Biochemist: The target is a bifunctional riboflavin kinase/FMN adenylyltransferase from Labrys, possibly just one domain: MAWTQPIQHEQWQPAGHGGLRHVADCLPAGDPDRGAVLLLGNFDGFHRGHQALLDAAEIIAGEDLPIAMMSCEPHPRSFFCATDSPFRLTTPATKARRFGALGLDYVFSPTFDAAFASLTPAEFARKILKQALGISHVVTGDDFRFGRSRAGDAGLLAHLGRSLGFGVTCVQEVSANAQRCSSSQVRAFLRAGDLRAANALLGTPWLAEIAPSGSRLALSPLLCRPPAGLYLCRTDSGLRRLHLAADGVIASDRGAPLAPGLLRFLDRLA

The starting design is a 72-residue minibinder: GPDVKLTVTFELDADLDLIVFMEVTVDGELVIVEEWVDDLGNDDPGVIRQQLEDAERQLRKMQRTHKRLKRQ

Computed backbone of the complex, before any changes:
């Protein structure tokens, strides 16, 4: 199913949302955002495991250094795996909303294309981290892989950082309510309709995008989809009870007409 | 300089879930919306500790965001 842009969103705007700076390629020499502590990881959904990375970055940065995050579009999995069923926890729009609330100084948001995907770990560290951004410290998870053929890990990055002049901190796996915090586990809970468990791992209610699909509204086709059911959601106008169909079509149970845009999934009612 | 306002709203539903809703406006334009849900009826010490840690994190995020918006 091909999606058009939401009626309320003529075009996704990576820069300026929430006042958060987006950097596509480089920071100029002397830019006050150079020297940042950079979060590296797959931040689809920004779950509590990602929060642990941000906690570490806040300690390292103190009051003196900027904090930044890398987030690519399209999602690297979509680039490599054209035949996958919908898997994402976020759309570009929901990412922008979520990242604006994290207290970051900027997001490095390069296009994930063939050139970017082909960078070796050494090329990524030198060309991107050192030259383009001037990163002073990297914070990453113990399961993060980067570079061509996923050849880079935190150990290799630490080695490269010693020669290039940046530090590396690797944060151990995090659990919430005895559940491992991973995007795969969040997706599993969403697909099961267990919004409370998914939201516990996310630390905030799941933020989804709905847009026109023919004459009706539906969840963005990018998103991992909960089962058909009745859901308690929050829109800009308050709490809503919404019916989600198996094909992603979503409609209000009662009250004001539902509009395209962003909404939070709080719980499954039926 | 720009007029920055922070609004925090609390809503308790029938199941004793606390829904916390945060809005930040700059010159009247809504630029940040964040919310979370706390289970106020859960007395488990581990859950209570997580809720407190989450509140502290949200405060730090708001403080950093406010500082950034004031610079802009």
């Amino acid at each position: 199913m091909a999606w058009t842009q939401p009626i309320q969103h003529e075009q996704w705007q990576p820069a300026g949302h929430g006042g958060l700076r987006h950097v596509a390629d480089c920071l100029p020499a002397g830019d006050p955002d150079r020297g940042a502590v950079l979060l590296l990881g797959n931040f689809d959904g920004f779950h509590r495991g990602h929060q642990a990375l941000l906690d570490a970055a806040e300690i390292i940065a103190g009051e003196d250094l900027p904090i930044a995050m890398m987030s690519c579009e399209p999602h690297p999995r979509s680039f490599f795996c054209a035949t996958d069923s919908p898997f994402r926890l976020t759309t570009p729009a929901t990412k922008a909303r979520r990242f604006g609330a994290l207290g970051l100084d900027y997001v490095f948001s390069p296009t994930f294309d063939a050139a970017f995907a082909s960078l070796t770990p050494a090329e990524f560290a030198r060309k991107i981290l050192k030259q383009a951004l001037g990163i002073s410290h990297v914070v990453t998870g113990d399961d993060f892989r980067f570079g061509r053929s996923r050849a880079g890990d935190a150990g290799l990055l630490a080695h490269l950082g010693r020669s290039l002049g940046f530090g590396v901190t690797c944060v151990q796996e995090v659990s919430a309510n005895a559940q491992r915090c991973s995007s795969s586990q969040v997706r599993a809970f969403l697909r099961a309709g267990d919004l409370r468990a998914a939201n516990a791992l996310l630390g905030t209610p799941w933020l989804a995008e709905i847009a026109p699909s023919g004459s009706r509204l539906a969840l963005s086709p990018l998103l991992c989809r909960p089962p058909a059911g009745l859901y308690l959601c929050r829109t800009d106008s308050g709490l809503r009870r919404l019916h989600l169909a198996a094909d992603g079509v979503i409609a209000s149970d009662r009250g004001a007409p539902l509009a395209p845009g962003l909404l939070r999934f709080l719980d499954r009612l039926a | 300089g720009p007029d920055v306002k922070l609004t925090v709203t609390f809503e308790l539903d029938a199941d004793l879930d606390l829904i916390v809703f945060m809005e930040v406006t700059v010159d009247g334009e809504l630029v940040i919306v964040e919310e979370w849900v706390d289970d106020l009826g859960n007395d488990d010490p581990g859950v209570i500790r997580q809720q407190l840690e989450d509140a502290e994190r949200q405060l730090r995020k708001m403080q950093r965001t406010h500082k950034r918006l004031k610079r802009q």

How does it sit?

Structural biologist: The structures and effects here are all computed, not measured by experiment. The binder's strands present acidic residues to target arginines: E11 and E35 to R234, D17 to R196, and E34 to R98 and R264. Along its helix, D54 pairs with target R48, while R57, R60, R64 and R71 reach the target's acidic D55, E58 and D105.

Biochemist: How should F21I with K61Y rank against the start?

Structural biologist: Above it, by prediction, so this becomes the working design. Binder K61 hydrogen-bonds to target Q51 but sits near the positive R98. Tyrosine removes that like charge and lies against target Q51, L54 and L102, and binder Q58 gains a hydrogen bond to R98. I21 touches target R234, as F21 does. Relief of repulsion is plausible, but the edits share the credit.

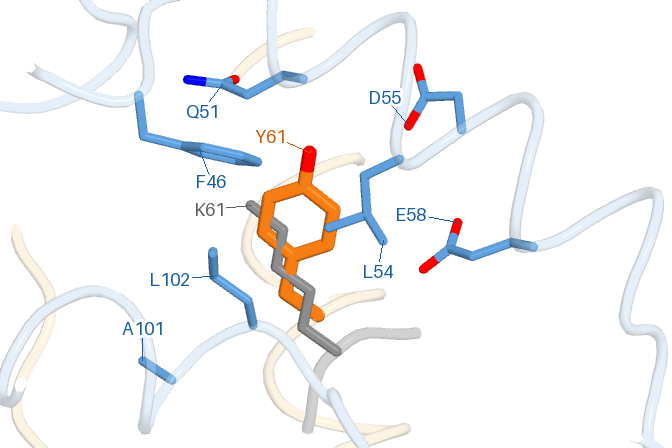
K61Y, with the old side chain gray, the new one orange and target residues blue, including Q51, L54 and L102. These views use one predicted model apiece and draw its polar contacts as dashes; only those that persist from model to model count as bonds in the text.

Biochemist: Up, down or flat: binding after I19W with D54Q?

Structural biologist: Flat, as modelled, so neither is kept. Position 19 trades target L239 for R234 and L266, while Q54 loses the salt bridge to target R48 and only grazes it. Gains and losses may cancel.

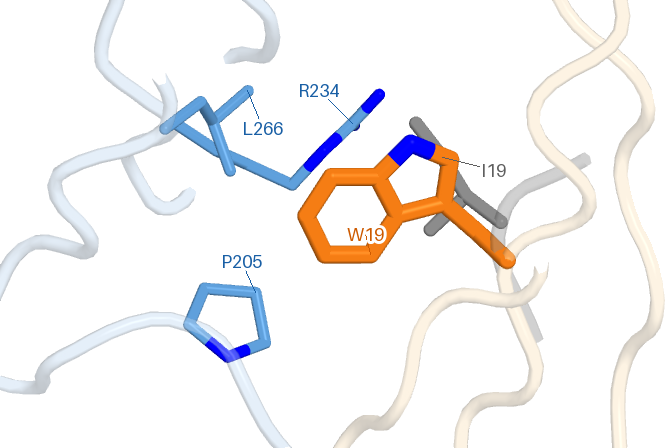
I19W near target P205, R234 and L266, with the old binder laid onto the new pose.

Biochemist: A colleague wonders whether D17K binds more poorly. Does it?

Structural biologist: No, predicted binding is comparable, and D17 stays. In the working design it only brushes target R196, so there is probably little to lose. Lysine brings a like charge near R196, but also touches target L232 and pairs with D267.

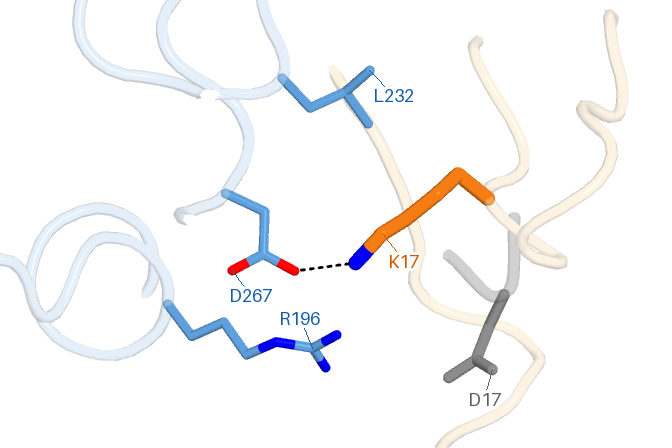
D17K with target R196, L232 and D267.

Biochemist: Would you expect E34Q with R60S to change the complex's stability?

Structural biologist: Yes, it is likely destabilised, and both are dropped. Binder E34's salt bridges to target R98 and R264 become hydrogen bonds, and the short S60 loses arginine's bridges to target D55 and E58. Either loss of charge pairing could be responsible.

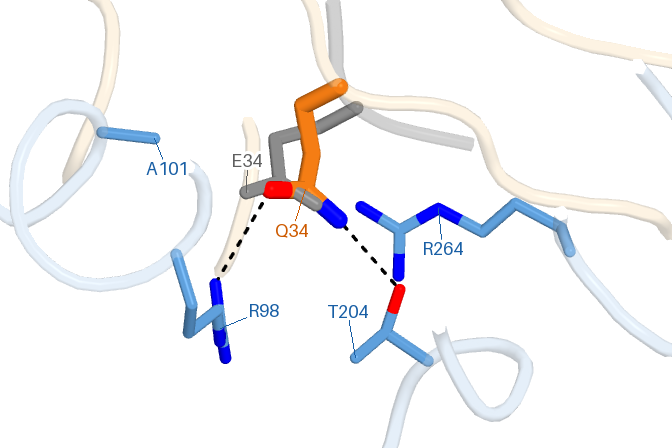
E34Q with target R98, A101, T204 and R264.

Biochemist: Tell me what Q50Y with R64Y does to affinity.

Structural biologist: It lowers predicted affinity sharply, so the working design stands. Binder Q50 rests against target R48, while R64 contacts target I67, hydrogen-bonds to the G103 backbone and pairs with D105. Tyrosine cannot supply that charge, but the variant has no reliable placement, leaving its contacts unknown.

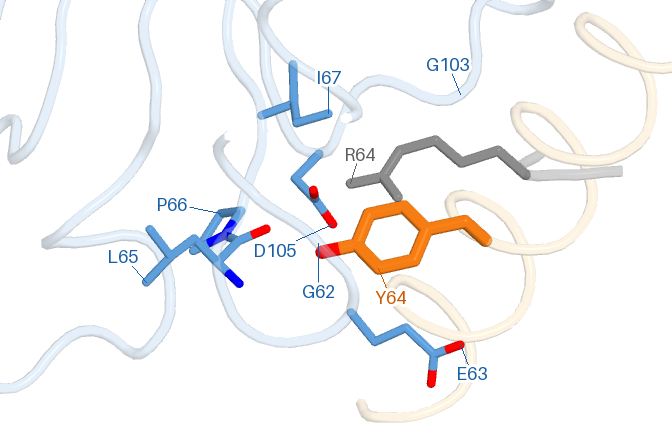
R64Y laid onto the earlier design's pose, near target I67, G103 and D105.

Biochemist: Where does D17T rank against the working design?

Structural biologist: Level with it in the predictions, and it is not adopted. Threonine gives up the faint touch on target R196 and finds no lasting partner. Together with the lysine step, this suggests position 17 contributes little.

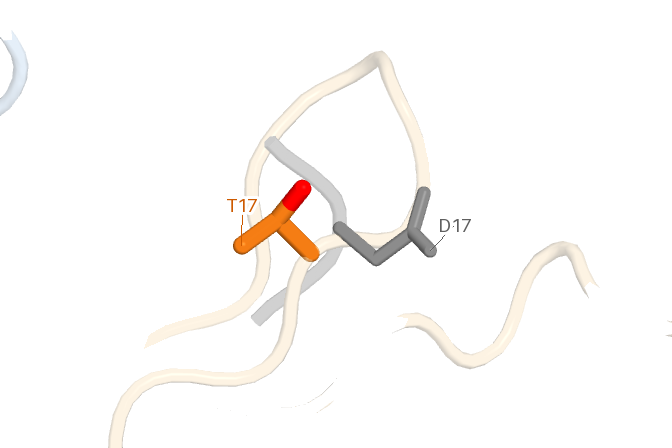
D17T, with the old binder laid onto the new pose and no target residue close enough to draw.

Biochemist: Does binding go up, down or stay flat after E34L with Y61I?

Structural biologist: Far down, as computed, so neither carries forward. Leucine cannot keep E34's bridges to target R98 and R264, and isoleucine may cover target Q51, L54 and L102 less well than tyrosine. Both ideas are inferences, since the variant's position is uncertain.

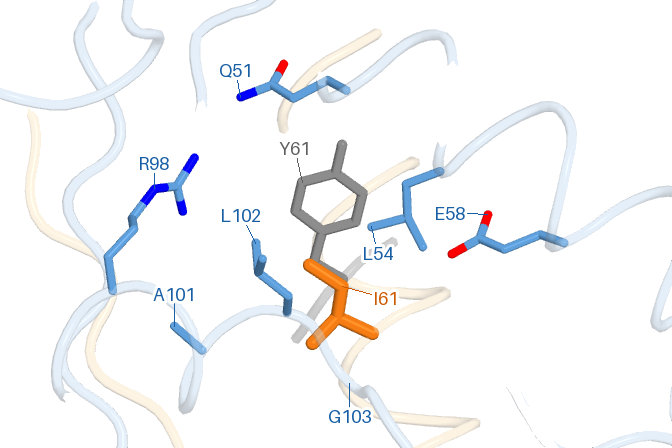
Y61I among target residues including Q51, L54 and L102.

Biochemist: And if my colleague asks whether E35W with D54E binds more poorly or more strongly?

Structural biologist: Much more poorly, by prediction, and the pair is set aside. Binder E35 pairs with target R234, and D54 with target R48. Tryptophan replaces charge with bulk, while glutamate keeps the charge but lengthens its reach. No trustworthy pose emerges, and this step cannot separate the two.

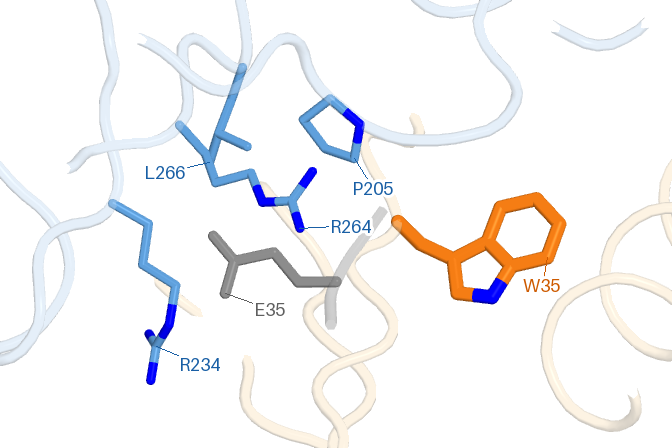
E35W laid onto the earlier design's pose, near target P205, R234, R264 and L266.

Biochemist: Would I19R stabilise or destabilise the complex?

Structural biologist: Stability likely stays the same, so I19 remains. Arginine leaves target L239 and approaches the like-charged R234, which loses its contacts with binder E11 and I21. Binder E34 gains a bridge to target R97, but the contacts don't fully explain the tolerance.

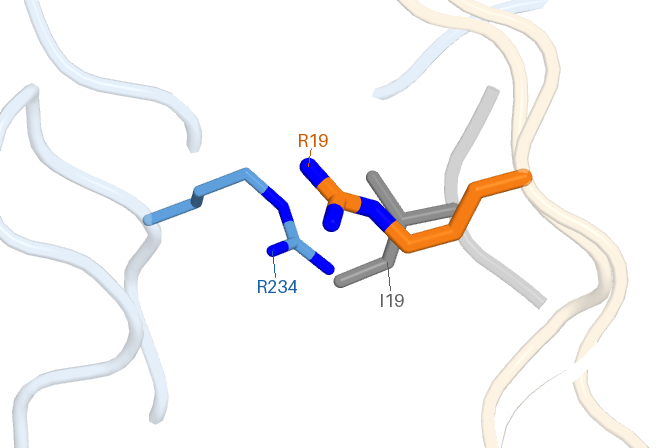
I19R beside target R234, with the old binder laid onto the new pose.

Biochemist: What does Q58L with T65L do to affinity?

Structural biologist: It greatly lowers the expected affinity, and both are discarded. Binder Q58 hydrogen-bonds to target R98, and T65 to the backbone of target A101 and G103. Leucine side chains cannot make such bonds, a plausible cause, though the variant cannot be placed with confidence.

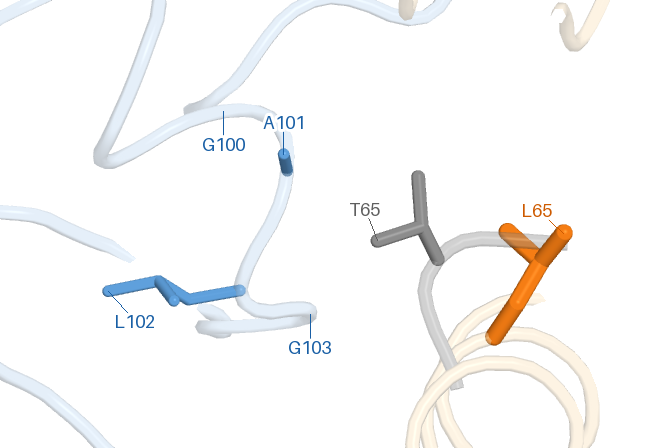
T65L with target G100, A101, L102 and G103.

Biochemist: How does Q50Y rank on its own?

Structural biologist: Far below the working design in predicted binding, so Q50 stays. The ring may not fit where glutamine meets target R48, although there is no dependable pose to check. This edit suffices for a large loss, so the earlier paired step leaves R64Y's own effect unknown.

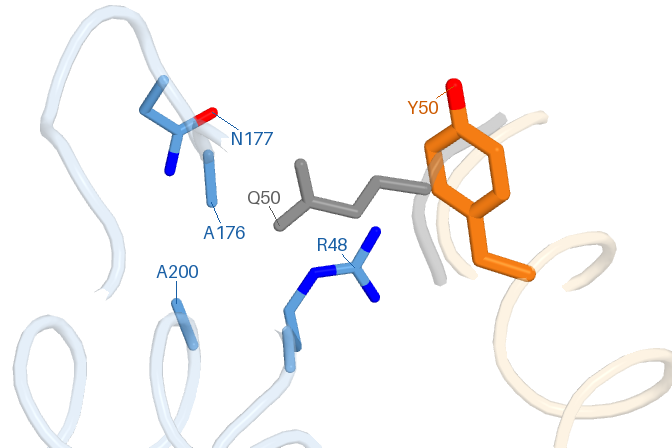
Q50Y laid onto the earlier design's pose, near target R48, A176, N177 and A200.

Biochemist: Up, down or flat after I32A?

Structural biologist: Predicted binding goes far up, and the edit joins the working design. Isoleucine presses against target G18 and A101, whereas alanine just skims G16, G18 and G100. Its binder neighbours V33, E34 and E35 gain packing on target R97, T204 and P205, though some on R234 and L266 is lost. The smaller side chain may let the strand settle better.

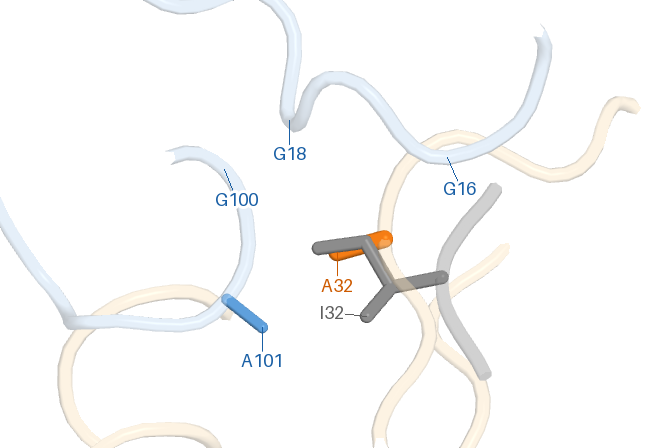
I32A with target G16, G18, G100 and A101.

Biochemist: My colleague's question again: does I19Y with V33D bind more poorly?

Structural biologist: No, it is predicted to bind more strongly, and both are kept. Y19 exchanges target L239 for R234 and L266. D33 retains valine's contact with target R97 and adds a salt bridge, while binder E35 gains one to target R264. Another acid seems to suit this arginine-rich patch, but neither edit is isolated.

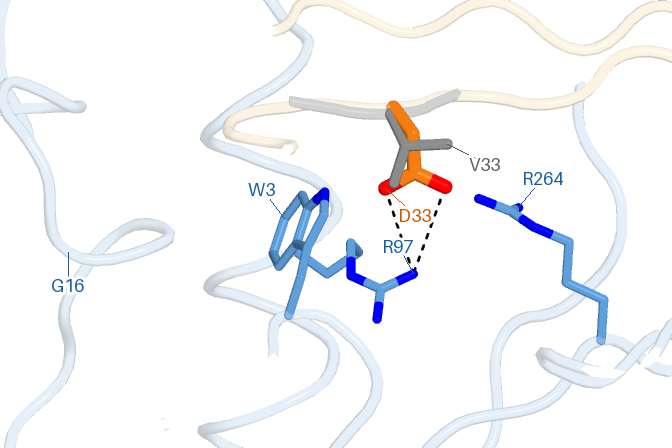
V33D with target W3, G16, R97 and R264.

Biochemist: How would you expect W36V to affect the complex?

Structural biologist: It is likely stabilised, so V36 enters the working design. Tryptophan only grazes target G203 and P205, and valine just as lightly meets those and T204. Binder Y19 loses its contact with target R234. The contacts don't explain this gain.

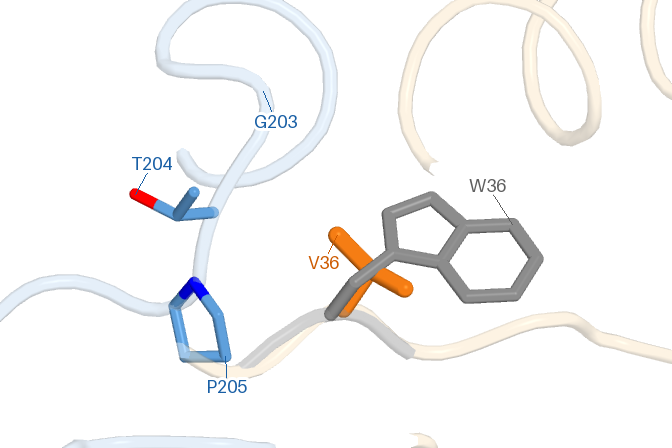
W36V with target G203, T204 and P205.

Biochemist: Tell me what R57L does to affinity.

Structural biologist: It lowers modelled affinity steeply, so R57 stays. Although close to the positive target R48, this arginine lies against target Q51 and pairs with D55. Losing that bridge probably outweighs any relief of repulsion, but the variant's pose is unresolved.

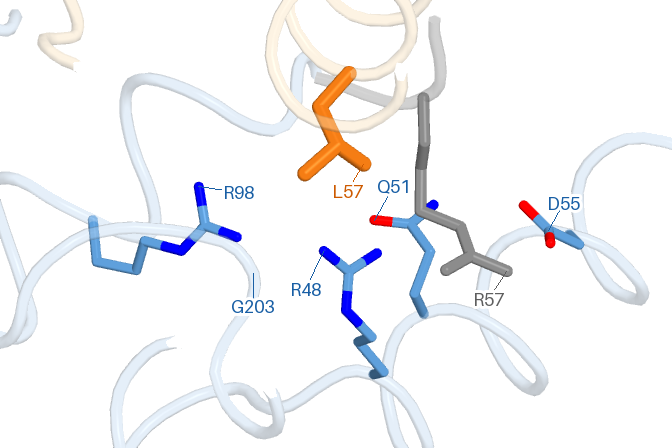
R57L among target residues including R48, Q51 and D55.

Biochemist: Which design ranks highest overall?

Structural biologist: The one carrying I19Y, F21I, I32A, V33D, W36V and K61Y. It has a confidently modelled interface and is predicted to bind far better than the start: GPDVKLTVTFELDADLDLYVIMEVTVDGELVADEEVVDDLGNDDPGVIRQQLEDAERQLRYMQRTHKRLKRQ

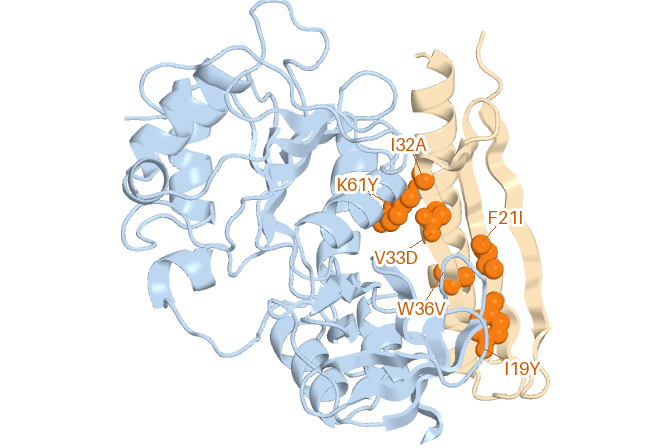
The whole final complex, with the target pale blue, the binder pale orange and side chains that differ from the start as orange spheres.

Biochemist: What does this target want from a binder?

Structural biologist: On the strands, the predictions favor acids at binder positions 33, 34 and 35, facing target R97, R98, R234 and R264. They also favor small side chains on either side: alanine at 32 and valine at 36. Positions 17 and 19 appear tolerant.

On the helix, they favor glutamine at 50 beside target R48, and arginine at 57 opposite target D55. Paired edits suggest, less directly, arginine at 60, tyrosine at 61 against target L54 and L102, and hydrogen-bonding side chains at 58 and 65. The predictions argue against tyrosine at 50, leucine in place of the helix's polar contacts, and removing the charges at 34 and 35.